# A helical minibinder against a Bacillus thioredoxin family protein

The starting design is a 74-residue minibinder that lays two helices against a thioredoxin family protein from Bacillus sp. 165. All structures and binding changes here are computed, not measured in the lab.

Target sequence: MCLLFVKSINCGVCDVVLEKTIGLLQEYPMIKSMLVPMDTVPQVAAEYLVFTAPALLFFVGGKEVSRHARFIKFEDLEREFHNWKELTE

Starting binder: SNRLEILANEAIDFLKAFKEDFRKSLPDGEAEKAYRKELKDLRKNMKAMFEAVAKEEGEDAEEAFKEFEEVLNN

The predicted pose of the binder on its target:
Amino acid sequence: MCLLFVKSINCGVCDVVLEKTIGLLQEYPMIKSMLVPMDTVPQVAAEYLVFTAPALLFFVGGKEVSRHARFIKFEDLEREFHNWKELTE
Amino acid sequence: SNRLEILANEAIDFLKAFKEDFRKSLPDGEAEKAYRKELKDLRKNMKAMFEAVAKEEGEDAEEAFKEFEEVLNN
Repeated sequence: MCLLFVKSINCGVCDVVLEKTIGLLQEYPMIKSMLVPMDTVPQVAAEYLVFTAPALLFFVGGKEVSRHARFIKFEDLEREFHNWKELTE
Repeated sequence: SNRLEILANEAIDFLKAFKEDFRKSLPDGEAEKAYRKELKDLRKNMKAMFEAVAKEEGEDAEEAFKEFEEVLNN
């Protein structure tokens, strides 16, 4: 399972969300993540149809299965990670 | 520079995990088609990211992208 984290540079909300996401991912080592710097490569964010940061794009089995943007609820994100972990174990 | 090297290592690790996750999903023909499209998008997007970071660092992205592409094709 894989996660793209789209962030902007001078974005305090992005930094808080990233810190929380890193903490959550400690419990889900089967999820590999990577940062996409929206300011440096806006064409990459546009290709994924991401228009605001922060955004999380979640991939399972080589396919995007969900995305979370703007007001990210960590309870929903954690529940999703848990459910996919159980379905793929 | 460390920044380009860190990005390249993260991208390679992400690609390896992405490929392995697909293989473990026991995909059918439609799933394979969707996966190939995602791989093409990853290649294009990582190339753009390497080039952008390399430009900011005053470096060339060619070697970092070559390493990534070797994993992509393996």

On binder helix 1, Phe14 lies across the target's strands, at Cys2 to Leu4 and Lys32 to Met34, and Phe18 meets target Cys2, Phe59 and Gly62. Binder Asp21 hydrogen-bonds to the backbone of target Met1 and Gly61, while Phe22 rests on the target's Gly61–Gly62 loop.

On helix 2, Glu38 lies against target Phe59, and Lys44 forms a salt bridge with target Glu47. Binder Asn45 contacts target Val44 and hydrogen-bonds to target Tyr48.

Every mutation is in the binder. Each mutant is compared with the baseline, the best design so far, and replaces it only by improving on it.

## The edges of the two helices

Carrying Glu56Asp, the binder is predicted to bind about as well as the baseline. Glu56 only grazes target Thr40, and the shorter aspartate has no steady partner. So marginal a contact probably contributes little.

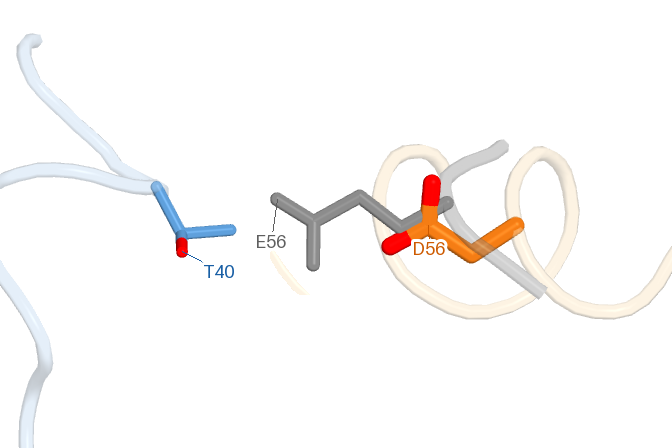
Glu56Asp beside target Thr40, with the old side chain in gray, the new one in orange and target residues in blue. Dashes in these pictures mark polar contacts in a single prediction; the discussion ignores those that don't recur across predictions.

For the Ile6Glu mutant, the computed verdict is inconsequential. Neither side chain makes lasting contact with the target, which likely explains why a charge can replace a hydrophobic group here.

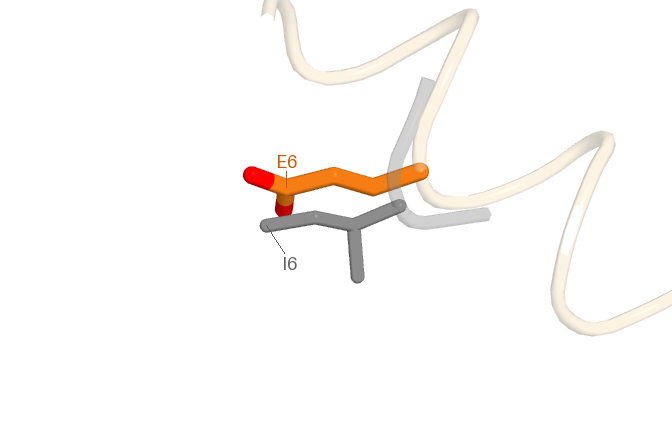
Ile6Glu, with no target residue near enough to draw.

## Around the target's glycine loop

Next come Glu10Gln and Asp21Thr together, and the predicted verdict is a large loss. Position 10 stays at the fringe. Thr21 keeps the hydrogen bond to target Met1 but gives up the one to Gly61, packing there instead. Losing that backbone bond may matter, though the two mutations cannot be separated.

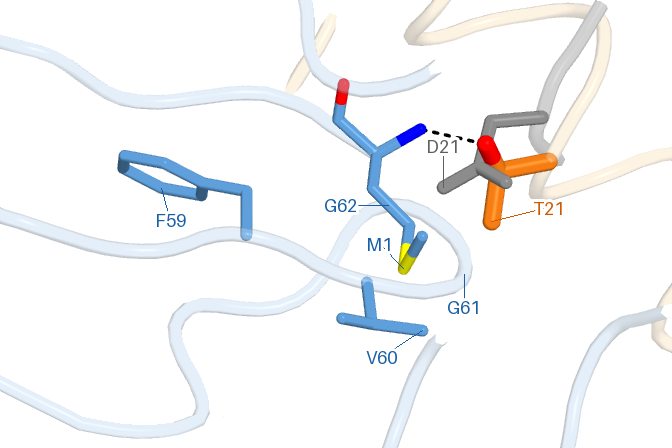
Asp21Thr near target Met1, Val60 and Gly61.

With Asp13Lys and Phe22Leu, the model says the interface weakens. The binder adopts another pose: Lys13 lacks the aspartate's faint contact with target Lys32, and Leu22 leaves the glycine loop to brush target Arg70. Either charge repulsion near that lysine or the missing ring could contribute.

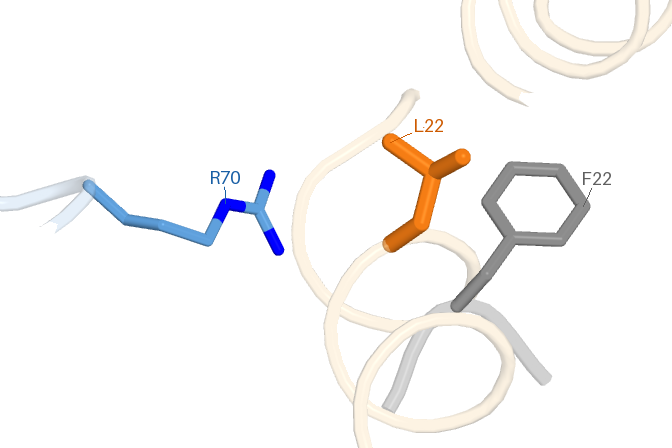
Phe22Leu and target Arg70, with the baseline binder superposed on the mutant's pose.

Modeled next are Ala34Val and Lys44Phe, which appear to impair binding. Binder Val34 reaches target Lys63, but Phe44 finds no steady partner, and the salt bridge to target Glu47 is gone. That lost charge pair is a plausible cause, though it is not tested alone.

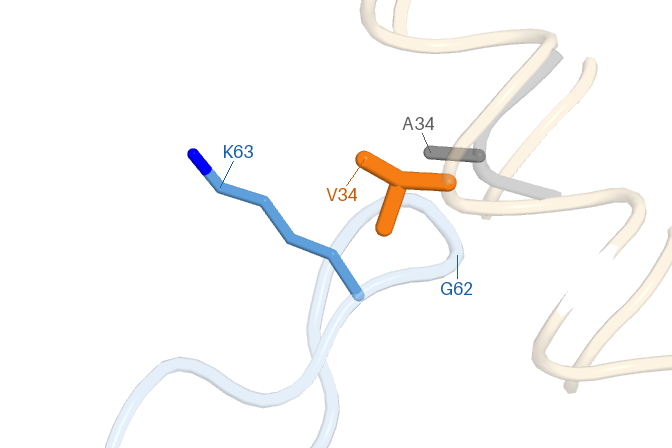
Ala34Val beside target Gly62 and Lys63.

Carrying Phe22Ile, the binder is probably far weaker than the baseline. Isoleucine keeps contact with target Gly62 but loses Gly61, and binder Asp21 and Asn45 lose their hydrogen bonds to target Met1 and Tyr48, respectively. Glycines leave the backbone exposed, and a flat ring may cover it better than a branched side chain does.

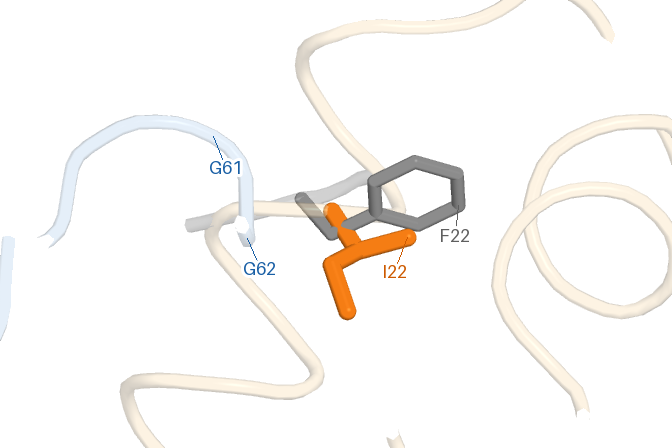
Phe22Ile at target Gly61 and Gly62.

For Phe22Tyr, the predicted effect is negligible. Tyrosine covers both target glycines, as phenylalanine does, which fits a preference for a ring. Asp21 loses its bond to target Met1 here too, so that loss alone is unlikely to explain the isoleucine result.

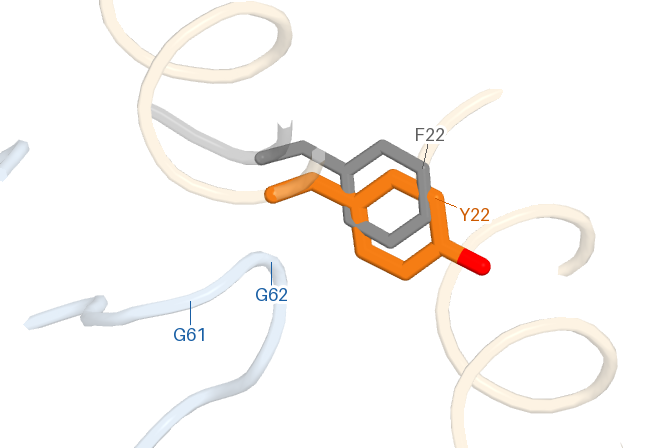
Phe22Tyr at target Gly61 and Gly62.

## Helix 1 along the strands and loop

Now take Ala17Tyr with Leu42Met: the computed verdict is a heavy loss. The pose changes, leaving Tyr17 without a steady partner where alanine sat against target Lys32. Position 42 trades a glancing contact with target Tyr48 for similar ones with Phe51 and Thr52. Tyrosine may be too bulky for the original fit, but the methionine could also be responsible.

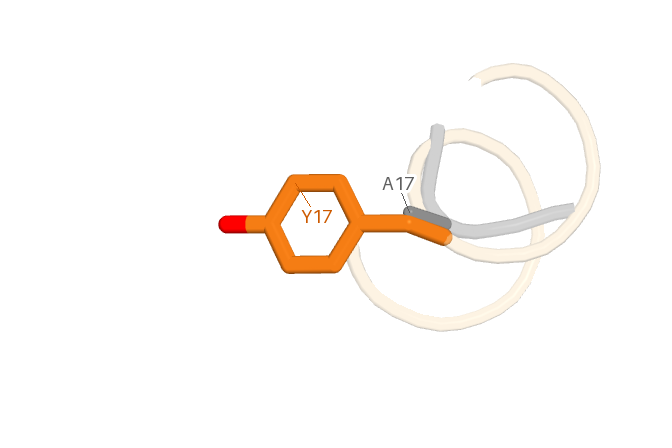
Ala17Tyr, with the baseline binder superposed on the mutant's pose and no target residue in range.

Given Phe22Leu and Glu56Ser, the model predicts a much weaker interface. The binder again shifts, with Leu22 skimming target Arg70 and Ser56 making no steady contact. Both Leu22 mutants abandon the original pose, which casts suspicion on the leucine without isolating it.

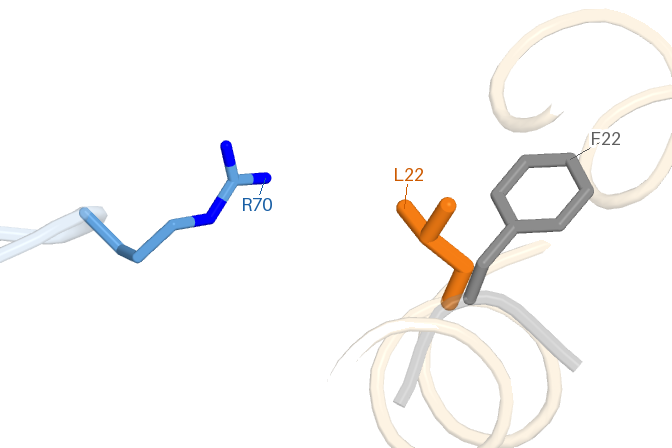
Phe22Leu and target Arg70, with the baseline binder laid onto this mutant's pose.

Ala17Leu and Ser25Trp are modeled together, and they appear to impair binding severely. In the altered pose, Leu17 has left target Lys32, and Trp25 lies against target Phe71, whereas serine just reached Gly61. Both mutations add bulk, and either might crowd helix 1 out of place.

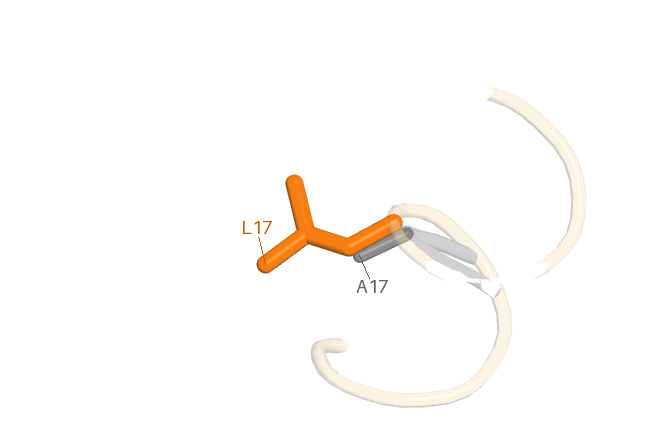
Ala17Leu, with the baseline binder laid onto the mutant's pose and no target residue close enough to show.

Carrying Glu10Tyr and Phe14Leu, the binder is expected to be much weaker than the baseline. No reliable pose emerges, so the new contacts are unknown. In the baseline, Glu10 merely grazes target Met34 while Phe14 spans two target strands, making the ring the likelier loss.

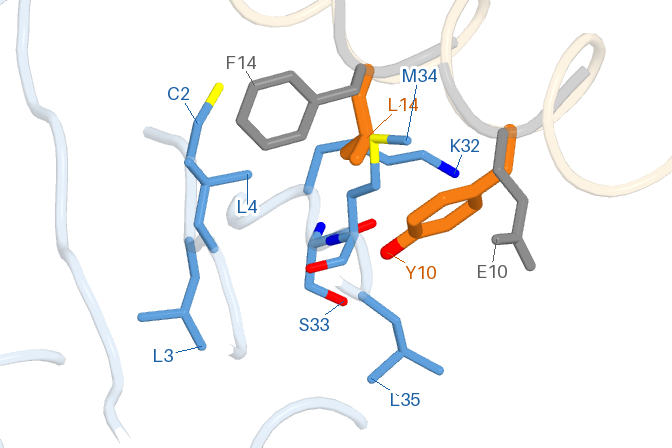
Phe14Leu and Glu10Tyr laid onto the baseline pose, near target Cys2 to Leu4 and Lys32 to Leu35.

For the mutant with Phe14Ala and Asp21Glu, the computed verdict is strongly detrimental. Again the binder cannot be placed with confidence. Alanine removes the ring, and glutamate lengthens a side chain that reached the target backbone at Met1 and Gly61. Both mutants lacking Phe14 suggest that it anchors the binder, although each has a second mutation.

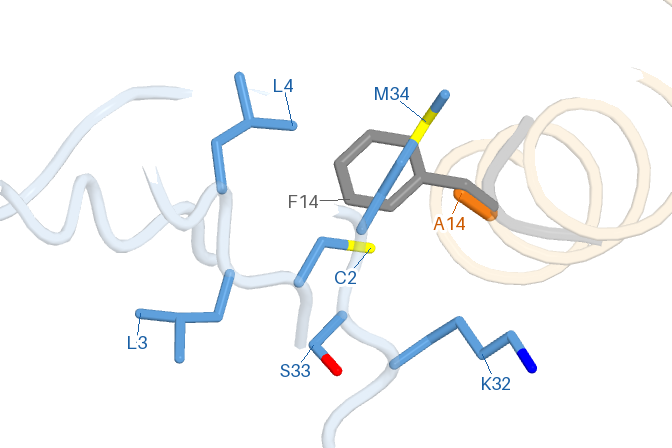
Phe14Ala laid onto the baseline pose, facing target Cys2 to Leu4 and Lys32 to Met34.

## The target's Phe59 to Glu64 stretch

Next is Phe22His, and the predicted verdict is a gain. Histidine no longer packs against target Gly62, but it stays on Gly61 and hydrogen-bonds to its backbone. Binder Ala34 also meets target Lys63. A flat ring with polar nitrogens seems to suit exposed backbone, offering a bond that phenylalanine cannot make. This mutant becomes the baseline.

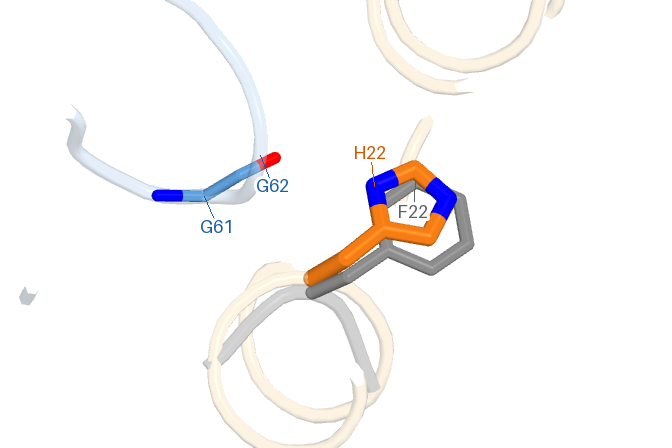
Phe22His at target Gly61 and Gly62.

With Ala34Val and Glu38Gln added, the model says the interface weakens. Binder Val34 and Gln38 keep their predecessors' contacts with target Lys63 and Phe59, and the amide removes a like-charge pairing with target Glu64. Gln38 thus looks helpful on paper, but elsewhere His22 loses its packing on target Gly61, and Phe14 its contact with target Lys32.

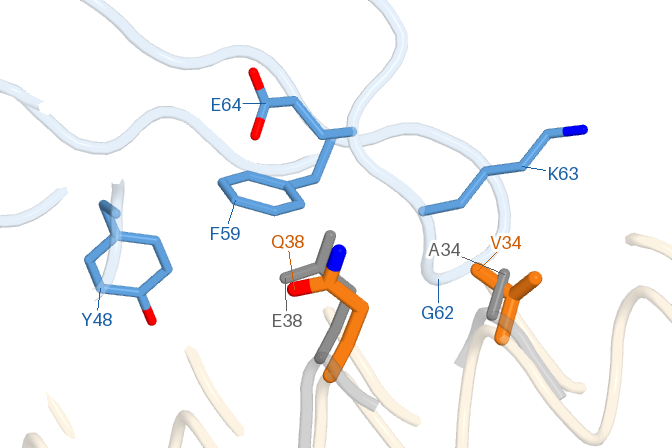
Glu38Gln and Ala34Val near target Phe59, Lys63 and Glu64.

Glu38Gln is then modeled alone, and it appears to impair binding greatly. Gln38 only skims target Phe59 and Gly62, and His22 loses both its packing and its hydrogen bond at target Gly61. Glutamate may help seat the binder despite the neighboring negative charge. The contacts do not clearly explain why Val34 softens the loss.

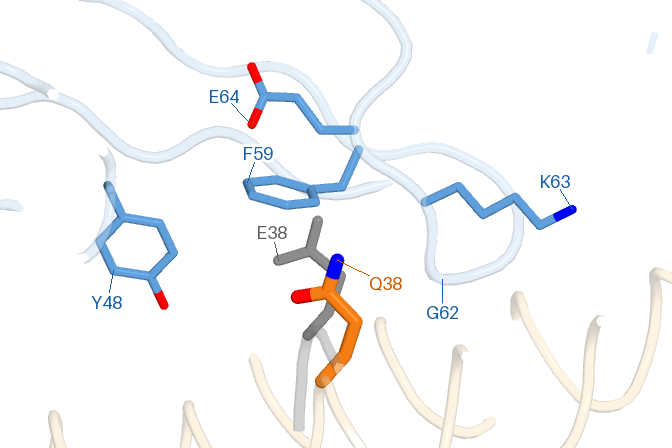
Glu38Gln near target Phe59, Gly62 and Glu64.

## The middle of the two helices

Carrying Ala17Val and Asn45Ile, the binder is probably stronger than the baseline. Val17 keeps target Lys32 and adds Cys2. Ile45 gives up the hydrogen bond to target Tyr48 but packs against Val36, Val41, Gln43, Val44 and Tyr48, a largely hydrophobic target patch that plausibly suits it better than asparagine. Binder Glu38 also gains a hydrogen bond to the backbone of target Glu64. Neither mutation can be credited alone, and both join His22 in the baseline.

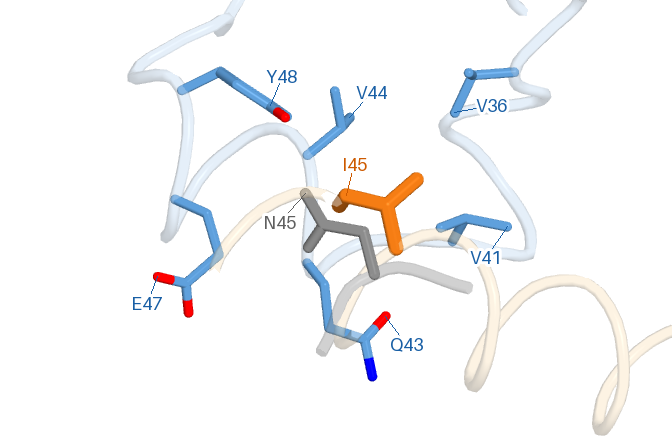
Asn45Ile among target Val36, Val41, Gln43, Val44 and Tyr48.

For Phe18Ile, the computed verdict is strongly detrimental. Isoleucine touches the same target residues, Cys2, Phe59 and Gly62, yet binder Asp21 and His22 both lose their bonds to target Gly61, and Ile45 loses target Val41. The ring probably sets the spacing its neighbors need, so keeping the same partners need not preserve the fit.

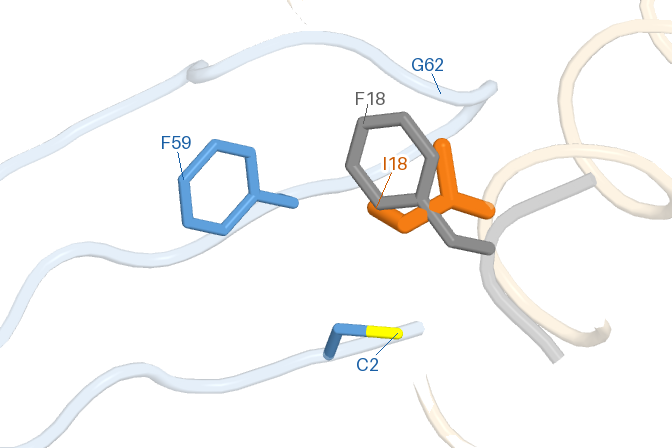
Phe18Ile against target Cys2, Phe59 and Gly62.

Now consider Glu10Met with Ala52Leu: the predicted verdict is a loss. Met10 remains marginal at target Met34, while Leu52 makes firmer contact with target Thr40 than alanine did. However, binder Glu38 loses its backbone bond to target Glu64, and binder Ala48 leaves target Gln43. The added bulk may nudge helix 2, though neither mutation is isolated.

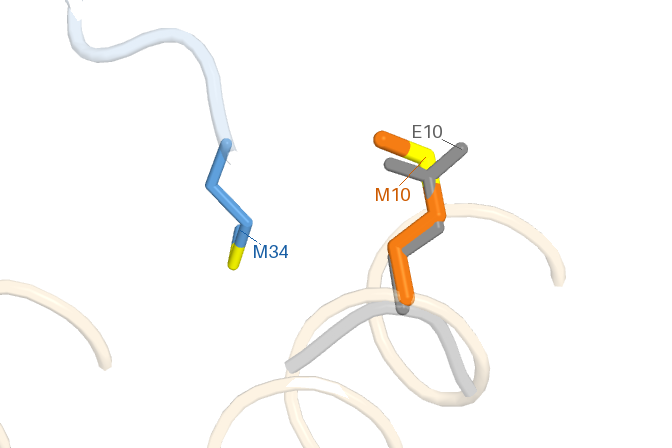
Glu10Met beside target Met34.

## What the target wants from a binder

The best design carries Ala17Val, Phe22His and Asn45Ile. It is predicted to bind far better than the starting design, with a confidently modeled interface.

Final binder: SNRLEILANEAIDFLKVFKEDHRKSLPDGEAEKAYRKELKDLRKIMKAMFEAVAKEEGEDAEEAFKEFEEVLNN

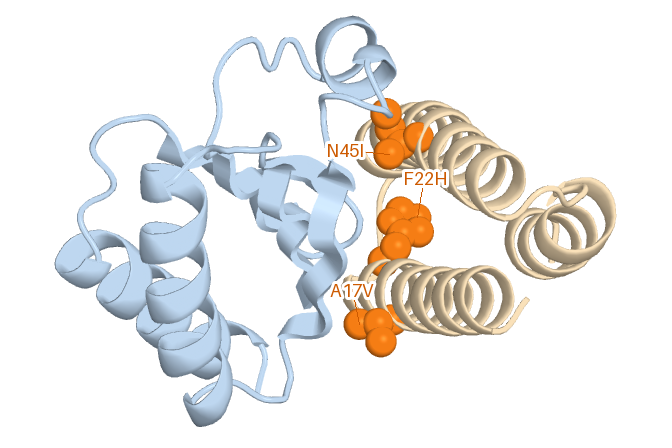
The final complex, with the target in pale blue, the binder in pale orange and the side chains that differ from the start as orange spheres.

On helix 1, the predictions favor phenylalanine at 14 and 18 over the target's strands, with Asp21 and a flat ring at 22, preferably histidine, bonding to backbone at the glycine loop. They also favor a pair tested only together: compact Val17 on helix 1 and hydrophobic Ile45 on helix 2, in the target's valine-rich patch. Elsewhere on helix 2, they support keeping Glu38 and, less certainly, Lys44 opposite target Glu47.

The changes to avoid, as modeled, are aliphatic replacements for the rings at 14, 18 and 22, glutamine at 38 and, tentatively, large side chains at 17. Positions 6 and 56 tolerate the single mutations tried, with no predicted benefit.